Student: What chemical problem does this site on the DUF448 domain-containing protein from Actinomycetota pose for a nanobody?

Tutor: It mixes helical and loop residues, with positive and negative charges among nonpolar side chains. A binder has to cover the greasy parts without burying charges that lack partners. Every structure and binding effect here is computed, and none is measured.

Student: Here is the target: MIPIRSCIACRKRENKTDLLRVVREGDRVVADSNNRKVGRGAWLHRRCFDTAVQRKSFERALKSESPLNLDSLKDFLAQK

And here is the starting nanobody: EVQLVESGGGLVQAGGSLRLSCAASGSVSGIFIVGWYRQAPGKQRVVVASILSIGYPYYSNSVKGRFTISRDNAKNTVYLQMNSLKPEDTAVYYCWLEKHSGREYWGQGTQVTVSS

Computed backbone of the complex, before any changes:
Amino acid sequence: MIPIRSCIACRKRENKTDLLRVVREGDRVVADSNNRKVGRGAWLHRRCFDTAVQRKSFERALKSESPLNLDSLKDFLAQK
Amino acid sequence: EVQLVESGGGLVQAGGSLRLSCAASGSVSGIFIVGWYRQAPGKQRVVVASILSIGYPYYSNSVKGRFTISRDNAKNTVYLQMNSLKPEDTAVYYCWLEKHSGREYWGQGTQVTVSS
């Protein structure tokens, strides 16, 4: 049985294998592709990144009152 | 449905430059990432450079500092400026793109040959 998670941007429910987990490390959002990082995680379709930025989905899901740094995540996504 | 057409390939001496273009037509909305792969004879197709729809680029280590990816959104065209070309850059270069839907599209490829 594969756990179900919702994408933080589009809110659709998916098997977690179809989503990317990210975590907050300080003011940074980092990819957790092997699901090993501790802390509050958020899940999204890689392809929903633009929507997540526009809607402030990372800040809401990761409990940040100020903008988070997305450079590490951008590097991860662009290497596809 | 997207069609990708590459151009700009050819024969060039080592140290020279070429500029590849990839024109996208059809349903060109919803692009997540676009870029270039290359395949040398007998080798796997590998990523060369890509750019996210937000304008963030990536370069493989073998081309970093020599190649530049850019795009012209008004023309739905992506470019690869290739400087300081080496014989090992000889390959068929493919344009590819992925939409937010997850759909991927590939061009037919353009040959780049770098002579020593």
């Amino acid at each position: 049985m594969i756990p179900i998670r919702s994408c933080i941007a589009c809110r659709k429910r998916e098997n977690k294998t179809d989503l990317l987990r990210v975590v907050r490390e300080g003011d940074r959002v980092v990819a957790d592709s092997n699901n090993r990082k501790v802390g509050r995680g958020a899940w999204l379709h890689r392809r929903c990144f633009d929507t997540a930025v526009q809607r402030k989905s990372f800040e809401r899901a990761l409990k940040s009152e100020s903008p988070l740094n997305l450079d590490s995540l951008k590097d991860f996504l662009a290497q596809k | 449905e997207v069609q990708l057409v590459e151009s700009g390939g050819g024969l060039v001496q080592a140290g020279g430059s070429l500029r590849l273009s990839c024109a996208a037509s059809g349903s060109v909305s919803g692009i997540f990432i676009v870029g270039w792969y290359r395949q040398a004879p007998g080798k796997q197709r590998v990523v060369v450079a890509s750019i996210l729809s937000i304008g963030y680029p990536y370069y493989s280590n073998s081309v970093k500092g020599r190649f530049t990816i850019s795009r012209d959104n008004a023309k739905n065209t992506v470019y690869l400026q290739m400087n300081s070309l080496k014989p090992e850059d000889t390959a068929v270069y493919y344009c590819w793109l992925e939409k937010h839907s997850g759909r991927e599209y590939w061009g037919q490829g353009t040959q780049v040959t770098v002579s020593s």

Numbering runs sequentially along each chain, and all changes are in the binder. What happens with tyrosine in place of Phe32 in CDR1 and valine in place of Ile54 in CDR2?

Tutor: Predicted binding is weaker than for the starting design. One change adds a hydroxyl and the other removes a carbon, but neither design can be placed reliably on the target, so contacts offer no explanation.

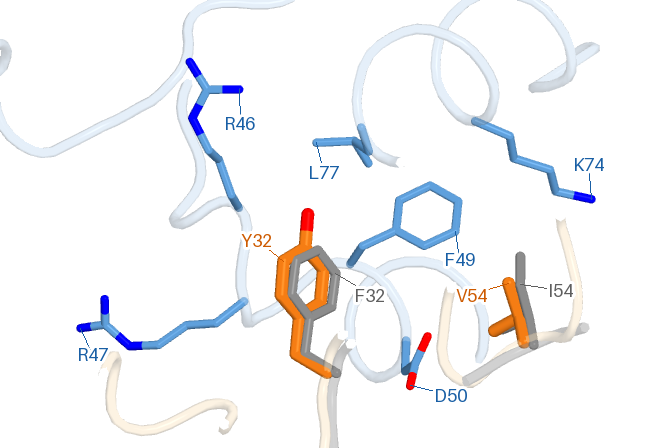
Tyrosine in place of Phe32 and valine in place of Ile54, with old side chains gray, new ones orange, and target residues including Arg46, Arg47 and Phe49 blue. In every panel, a dashed line is a polar contact in that particular model; the text goes by what most predictions agree on, which may be fewer bonds.

Student: What about aspartate in place of both Tyr56 in CDR2 and Glu98 in CDR3?

Tutor: The pair is predicted to impair binding. A ring gives way to a charge and an acid gets shorter, but with the pose still uncertain, neither can be singled out.

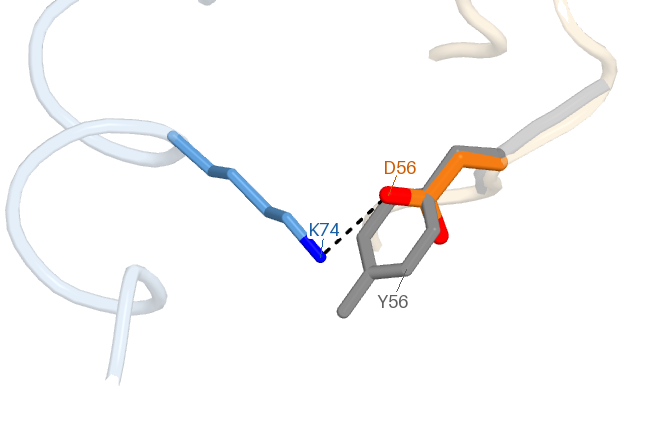
Aspartate in place of Tyr56 near target Lys74, with the old binder laid onto the new pose.

Student: And aspartate in place of Ser101 with asparagine in place of Gly102, both in CDR3?

Tutor: This is predicted to destabilize the complex. The loop gains a charge and loses a flexible glycine, though there is no dependable interface to interpret.

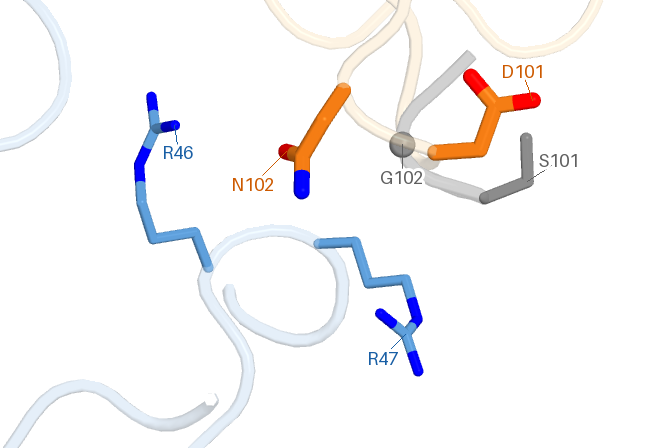
Aspartate in place of Ser101 and asparagine in place of Gly102, with target Arg46 and Arg47.

Student: How does alanine in place of Tyr56 fare?

Tutor: Predicted binding weakens. That suggests the larger side chain contributes something, but the unsettled pose cannot show what.

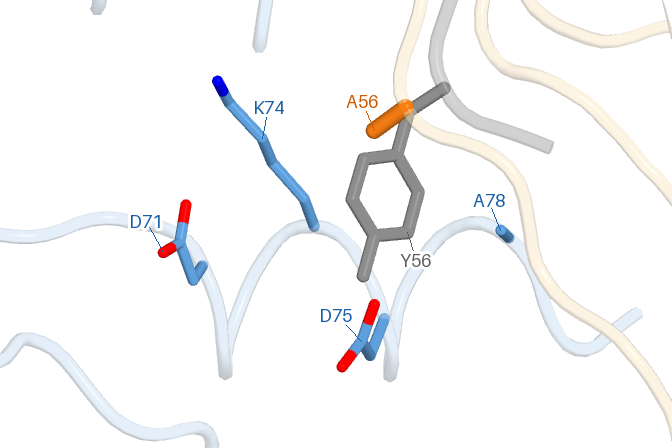
Alanine in place of Tyr56, with target Asp71, Lys74, Asp75 and Ala78.

Student: What does phenylalanine in place of His100 in CDR3 do?

Tutor: It is predicted to impair binding. A polar ring becomes a nonpolar one, and the placement remains too doubtful to say why that matters. The starting design is still the running best.

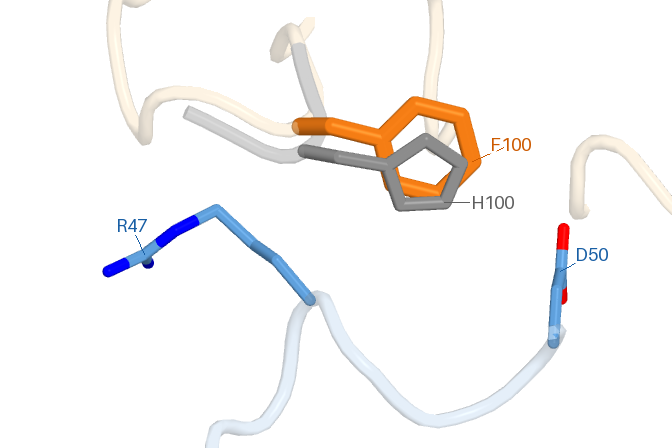
Phenylalanine in place of His100, with target Arg47 and Asp50.

Student: What about leucine in place of Pro57 in CDR2?

Tutor: Predicted binding is far stronger, and this variant becomes the running best. The nanobody now takes a defined position, with its Tyr56 against target Lys74 and Asp75. Yet Leu57 makes no consistent contact with the target. Proline restricts the backbone, so removing it may let the loop present its neighbors better, but that is an inference.

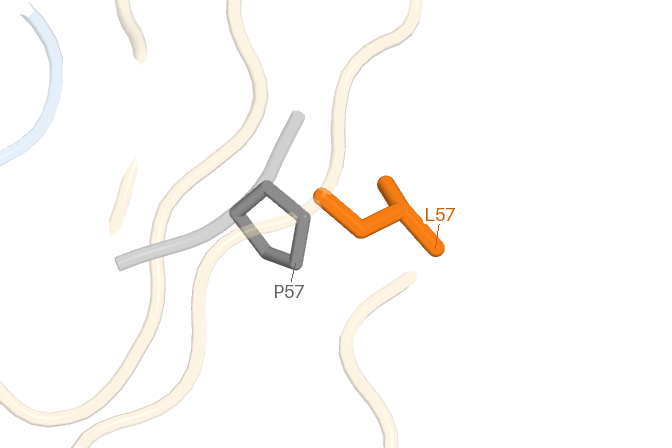
Leucine in place of Pro57, with no target residue close enough to be drawn.

Student: On that background, how about phenylalanine in place of both Tyr56 and Gly102?

Tutor: This is predicted to destabilize the complex greatly, and the defined pose disappears. Tyr56 donates a hydrogen bond to target Asp75, which phenylalanine cannot do without a hydroxyl. Gly102 has no stable target contact, but a bulky ring there could also disturb CDR3.

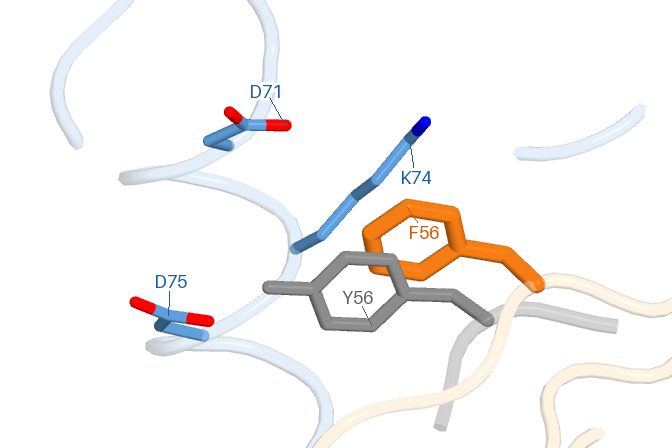
Phenylalanine in place of Tyr56, with target Asp71, Lys74 and Asp75.

Student: And tyrosine in place of Lys99 in CDR3, with phenylalanine in place of His100?

Tutor: Together they are predicted to improve binding, and both are carried forward. Lys99 has no lasting contact, while Tyr99 just grazes target Arg47. His100 rests against Arg47 and hydrogen-bonds to target Asp50. Phe100 gives up that bond, lies against both residues and makes a backbone hydrogen bond to Arg47.

Elsewhere, binder Glu98 gains a salt bridge to Arg47, binder Phe32 trades contact with target Phe49 for Arg47, and binder Ile33 reaches target Ala78. Removing a positive charge near an arginine may help. Phe100 alone fares worse on the starting design, so its effect may depend on Tyr99 or Leu57, or Tyr99 may supply the gain.

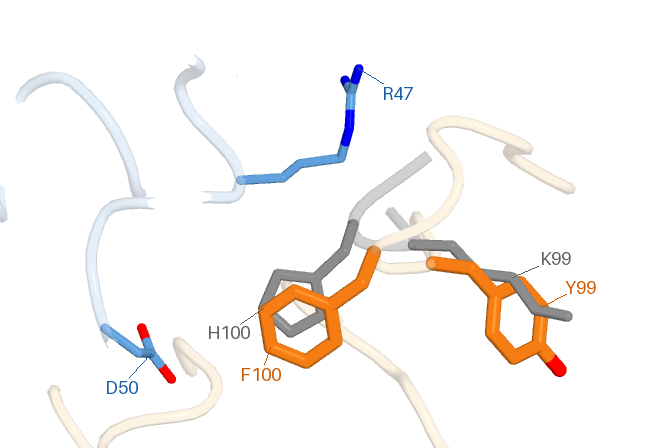
Tyrosine in place of Lys99 and phenylalanine in place of His100, with target Arg47 and Asp50.

Student: What happens with glutamate in place of Phe32 and glutamine in place of Tyr56?

Tutor: Predicted binding is much weaker, with no reliable pose. In the running best, Phe32 lies against target Arg46 and Arg47. An acid might seem to suit arginines, but this variant removes that ring as well as the one facing target Lys74 and Asp75. Either loss could be responsible.

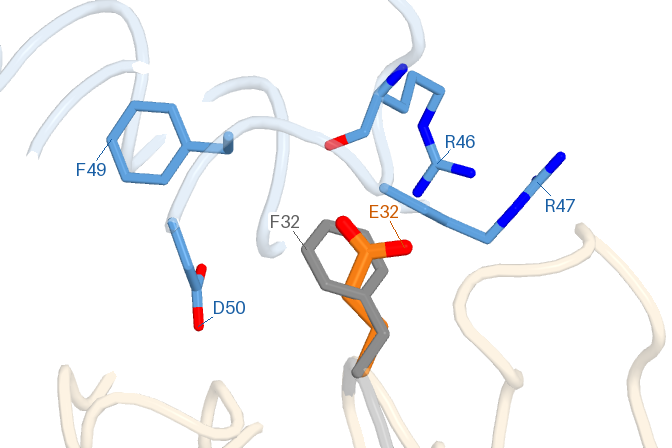
Glutamate in place of Phe32, with the variant laid onto the earlier pose near target Arg46, Arg47, Phe49 and Asp50.

Student: What if glutamine in place of Tyr56 comes with isoleucine in place of Tyr99?

Tutor: That is predicted to impair binding severely, and the placement becomes uncertain. Tyr99 only brushes target Arg47, so losing the fuller contacts of Tyr56 is the likelier cause, though the changes are not separated.

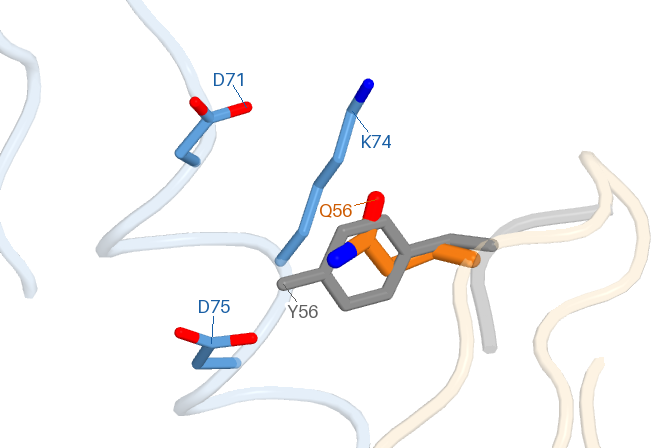
Glutamine in place of Tyr56, with target Asp71, Lys74 and Asp75.

Student: And methionine in place of Tyr56 with arginine in place of Gly102?

Tutor: The complex is predicted to be strongly destabilized, with no settled pose. Methionine cannot reproduce tyrosine's hydrogen bond to target Asp75. Gly102 now sits at the edge of target Arg47, so an arginine there could add repulsion too.

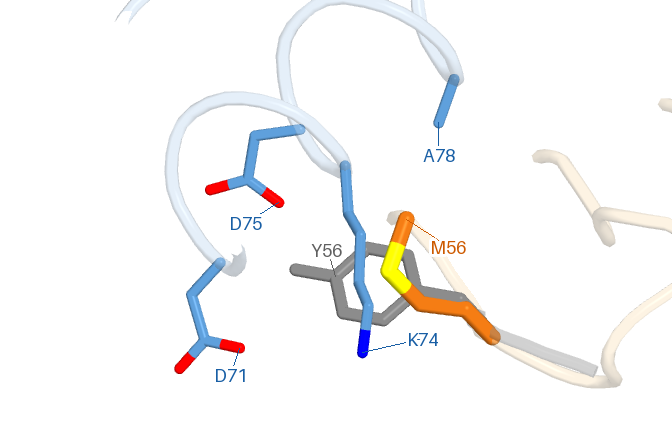
Methionine in place of Tyr56, with the variant laid onto the earlier pose near target Asp71, Lys74, Asp75 and Ala78.

Student: How about leucine in place of Ile33 in CDR1 and tryptophan in place of Tyr58 in CDR2?

Tutor: Predicted binding is stronger, and both join the running best. Ile33 touches target Ala78, while Leu33 also reaches target Lys80. Trp58 covers target Asp75, Ala78 and Gln79 as Tyr58 does, but lacks its hydrogen bond to Gln79. A broader ring and a differently branched side chain may fit this surface more snugly, though neither can take the credit alone.

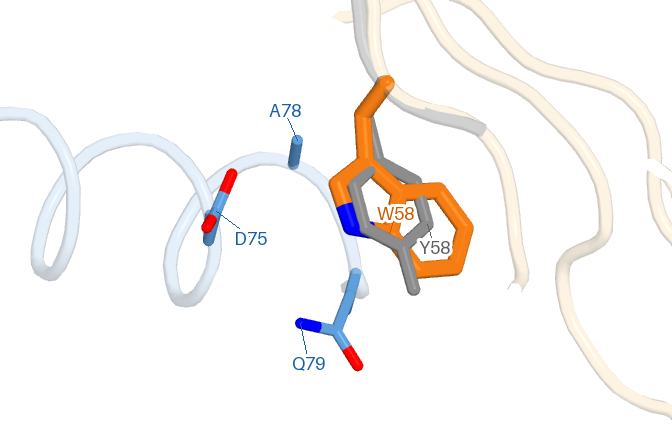
Tryptophan in place of Tyr58, with target Asp75, Ala78 and Gln79.

Student: What does methionine in place of Phe32 do?

Tutor: It is predicted to impair binding sharply. Met32 still touches target Arg46 and Arg47, but Arg47 loses its salt bridge with binder Glu98 and its hydrogen bond with the backbone of binder Phe100. A flat ring can stack against arginine, so Phe32 may hold Arg47 where those partners can reach it.

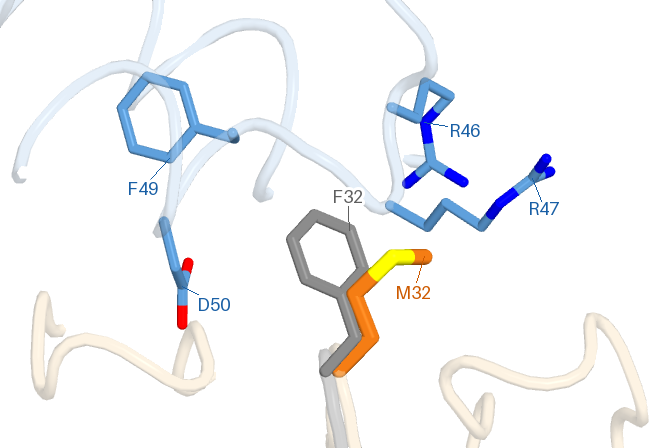
Methionine in place of Phe32, with target Arg46, Arg47, Phe49 and Asp50.

Student: And asparagine in place of Tyr56?

Tutor: Predicted binding is far weaker. Asn56 keeps contact with target Lys74, but both the packing and the hydrogen bond with target Asp75 vanish. This single change suggests that polarity is not enough, and that the position needs tyrosine's reach and ring surface.

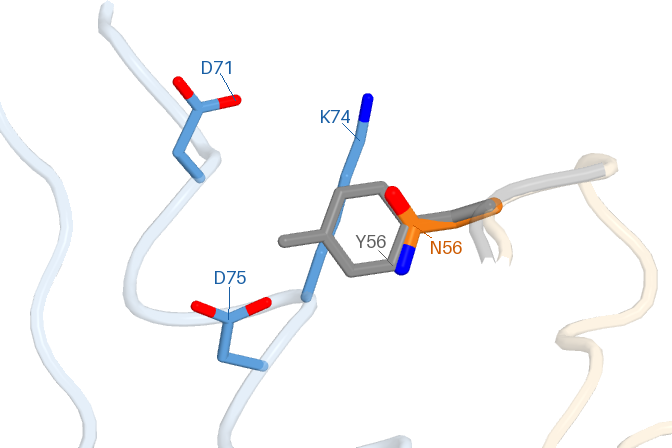
Asparagine in place of Tyr56, with target Asp71, Lys74 and Asp75.

Student: What about tyrosine in place of Leu52 in CDR2, with aspartate in place of Tyr56?

Tutor: These are predicted to destabilize the complex greatly, leaving the pose unresolved. Leu52 nestles against target Lys74, Leu77 and Ala78, where tyrosine may be too bulky. Asp56 removes the ring and could repel target Asp75. Their shares are unknown.

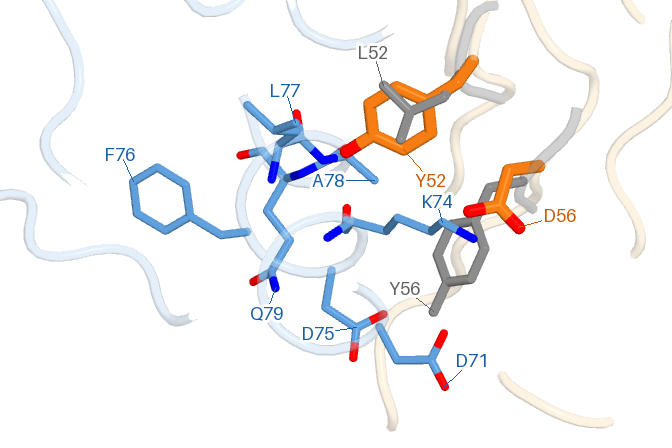
Tyrosine in place of Leu52 and aspartate in place of Tyr56, with the variant laid onto the earlier pose near target Lys74, Asp75, Leu77 and Ala78.

Student: How does aspartate in place of Leu33 fare with phenylalanine in place of Glu98?

Tutor: Predicted binding falls steeply, and no trustworthy pose remains. Glu98 forms salt bridges with target Arg46 and Arg47, which phenylalanine cannot make. Asp33 also brings a charge where leucine meets target Ala78 and Lys80.

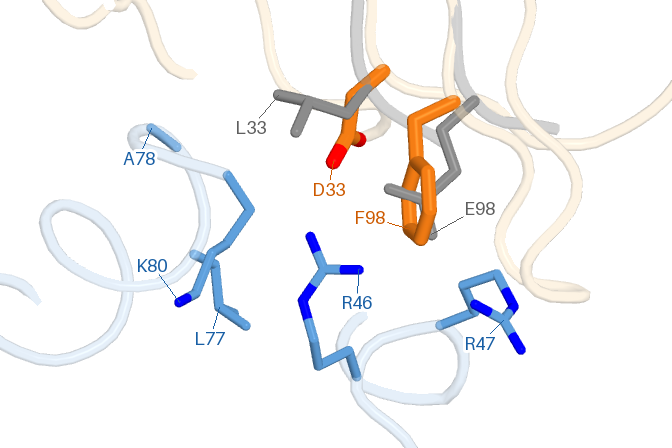
Aspartate in place of Leu33 and phenylalanine in place of Glu98, with the variant laid onto the earlier pose near target Arg46, Arg47, Ala78 and Lys80.

Student: And serine in place of Leu33 with alanine in place of Glu98?

Tutor: This is also predicted to impair binding greatly, again without a clear placement. These small side chains are unlikely to clash, so lost nonpolar contact, lost salt bridges or both are plausible causes.

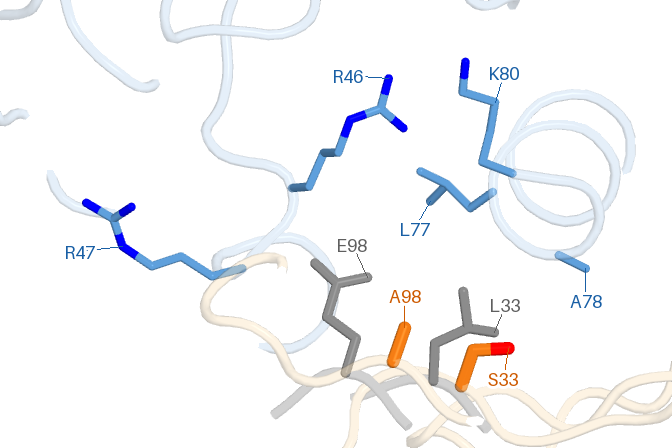
Serine in place of Leu33 and alanine in place of Glu98, with target Arg46, Arg47, Leu77, Ala78 and Lys80.

Student: Which design comes out best overall?

Tutor: The one carrying Leu33, Leu57, Trp58, Tyr99 and Phe100. Its predicted binding is far stronger than that of the starting design, and its interface is modelled with confidence.

Its sequence is: EVQLVESGGGLVQAGGSLRLSCAASGSVSGIFLVGWYRQAPGKQRVVVASILSIGYLWYSNSVKGRFTISRDNAKNTVYLQMNSLKPEDTAVYYCWLEYFSGREYWGQGTQVTVSS

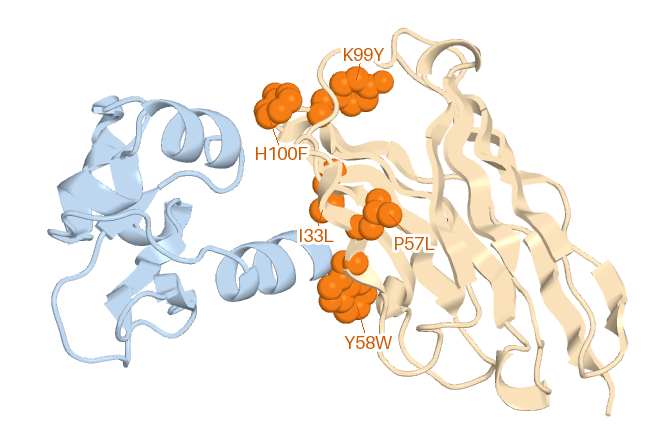
The whole final complex, with the target pale blue, the binder pale orange and side chains that differ from the start as orange spheres.

Student: So what does this target want from a binder?

Tutor: Around target Arg46 and Arg47, the predictions favor a ring at binder position 32 and, less directly, glutamate at 98, with Phe100 alongside Tyr99. Along the target helix from Lys74 to Gln79, they favor tyrosine at binder position 56, with nonpolar bulk from Leu33, Leu52 and Trp58. Just behind that contact surface, leucine is preferred to proline at 57.

Supporting contacts come from binder Ile54 against target Phe49, Asp50 and Lys74, binder Trp96 against target Lys80, and framework Val47 against target Gln79. Binder Ser53 hydrogen-bonds to target Asp50, while binder Ser50 and Tyr37 bond to the backbones of target Ala78 and Lys80, respectively. None of these supporting residues is changed alone.

The predictions argue most clearly against replacing the rings of Phe32 and Tyr56 with flexible or small side chains. On evidence from paired changes only, they also disfavor removing the charge at 98, making 33 small or acidic, and enlarging 52 or 102.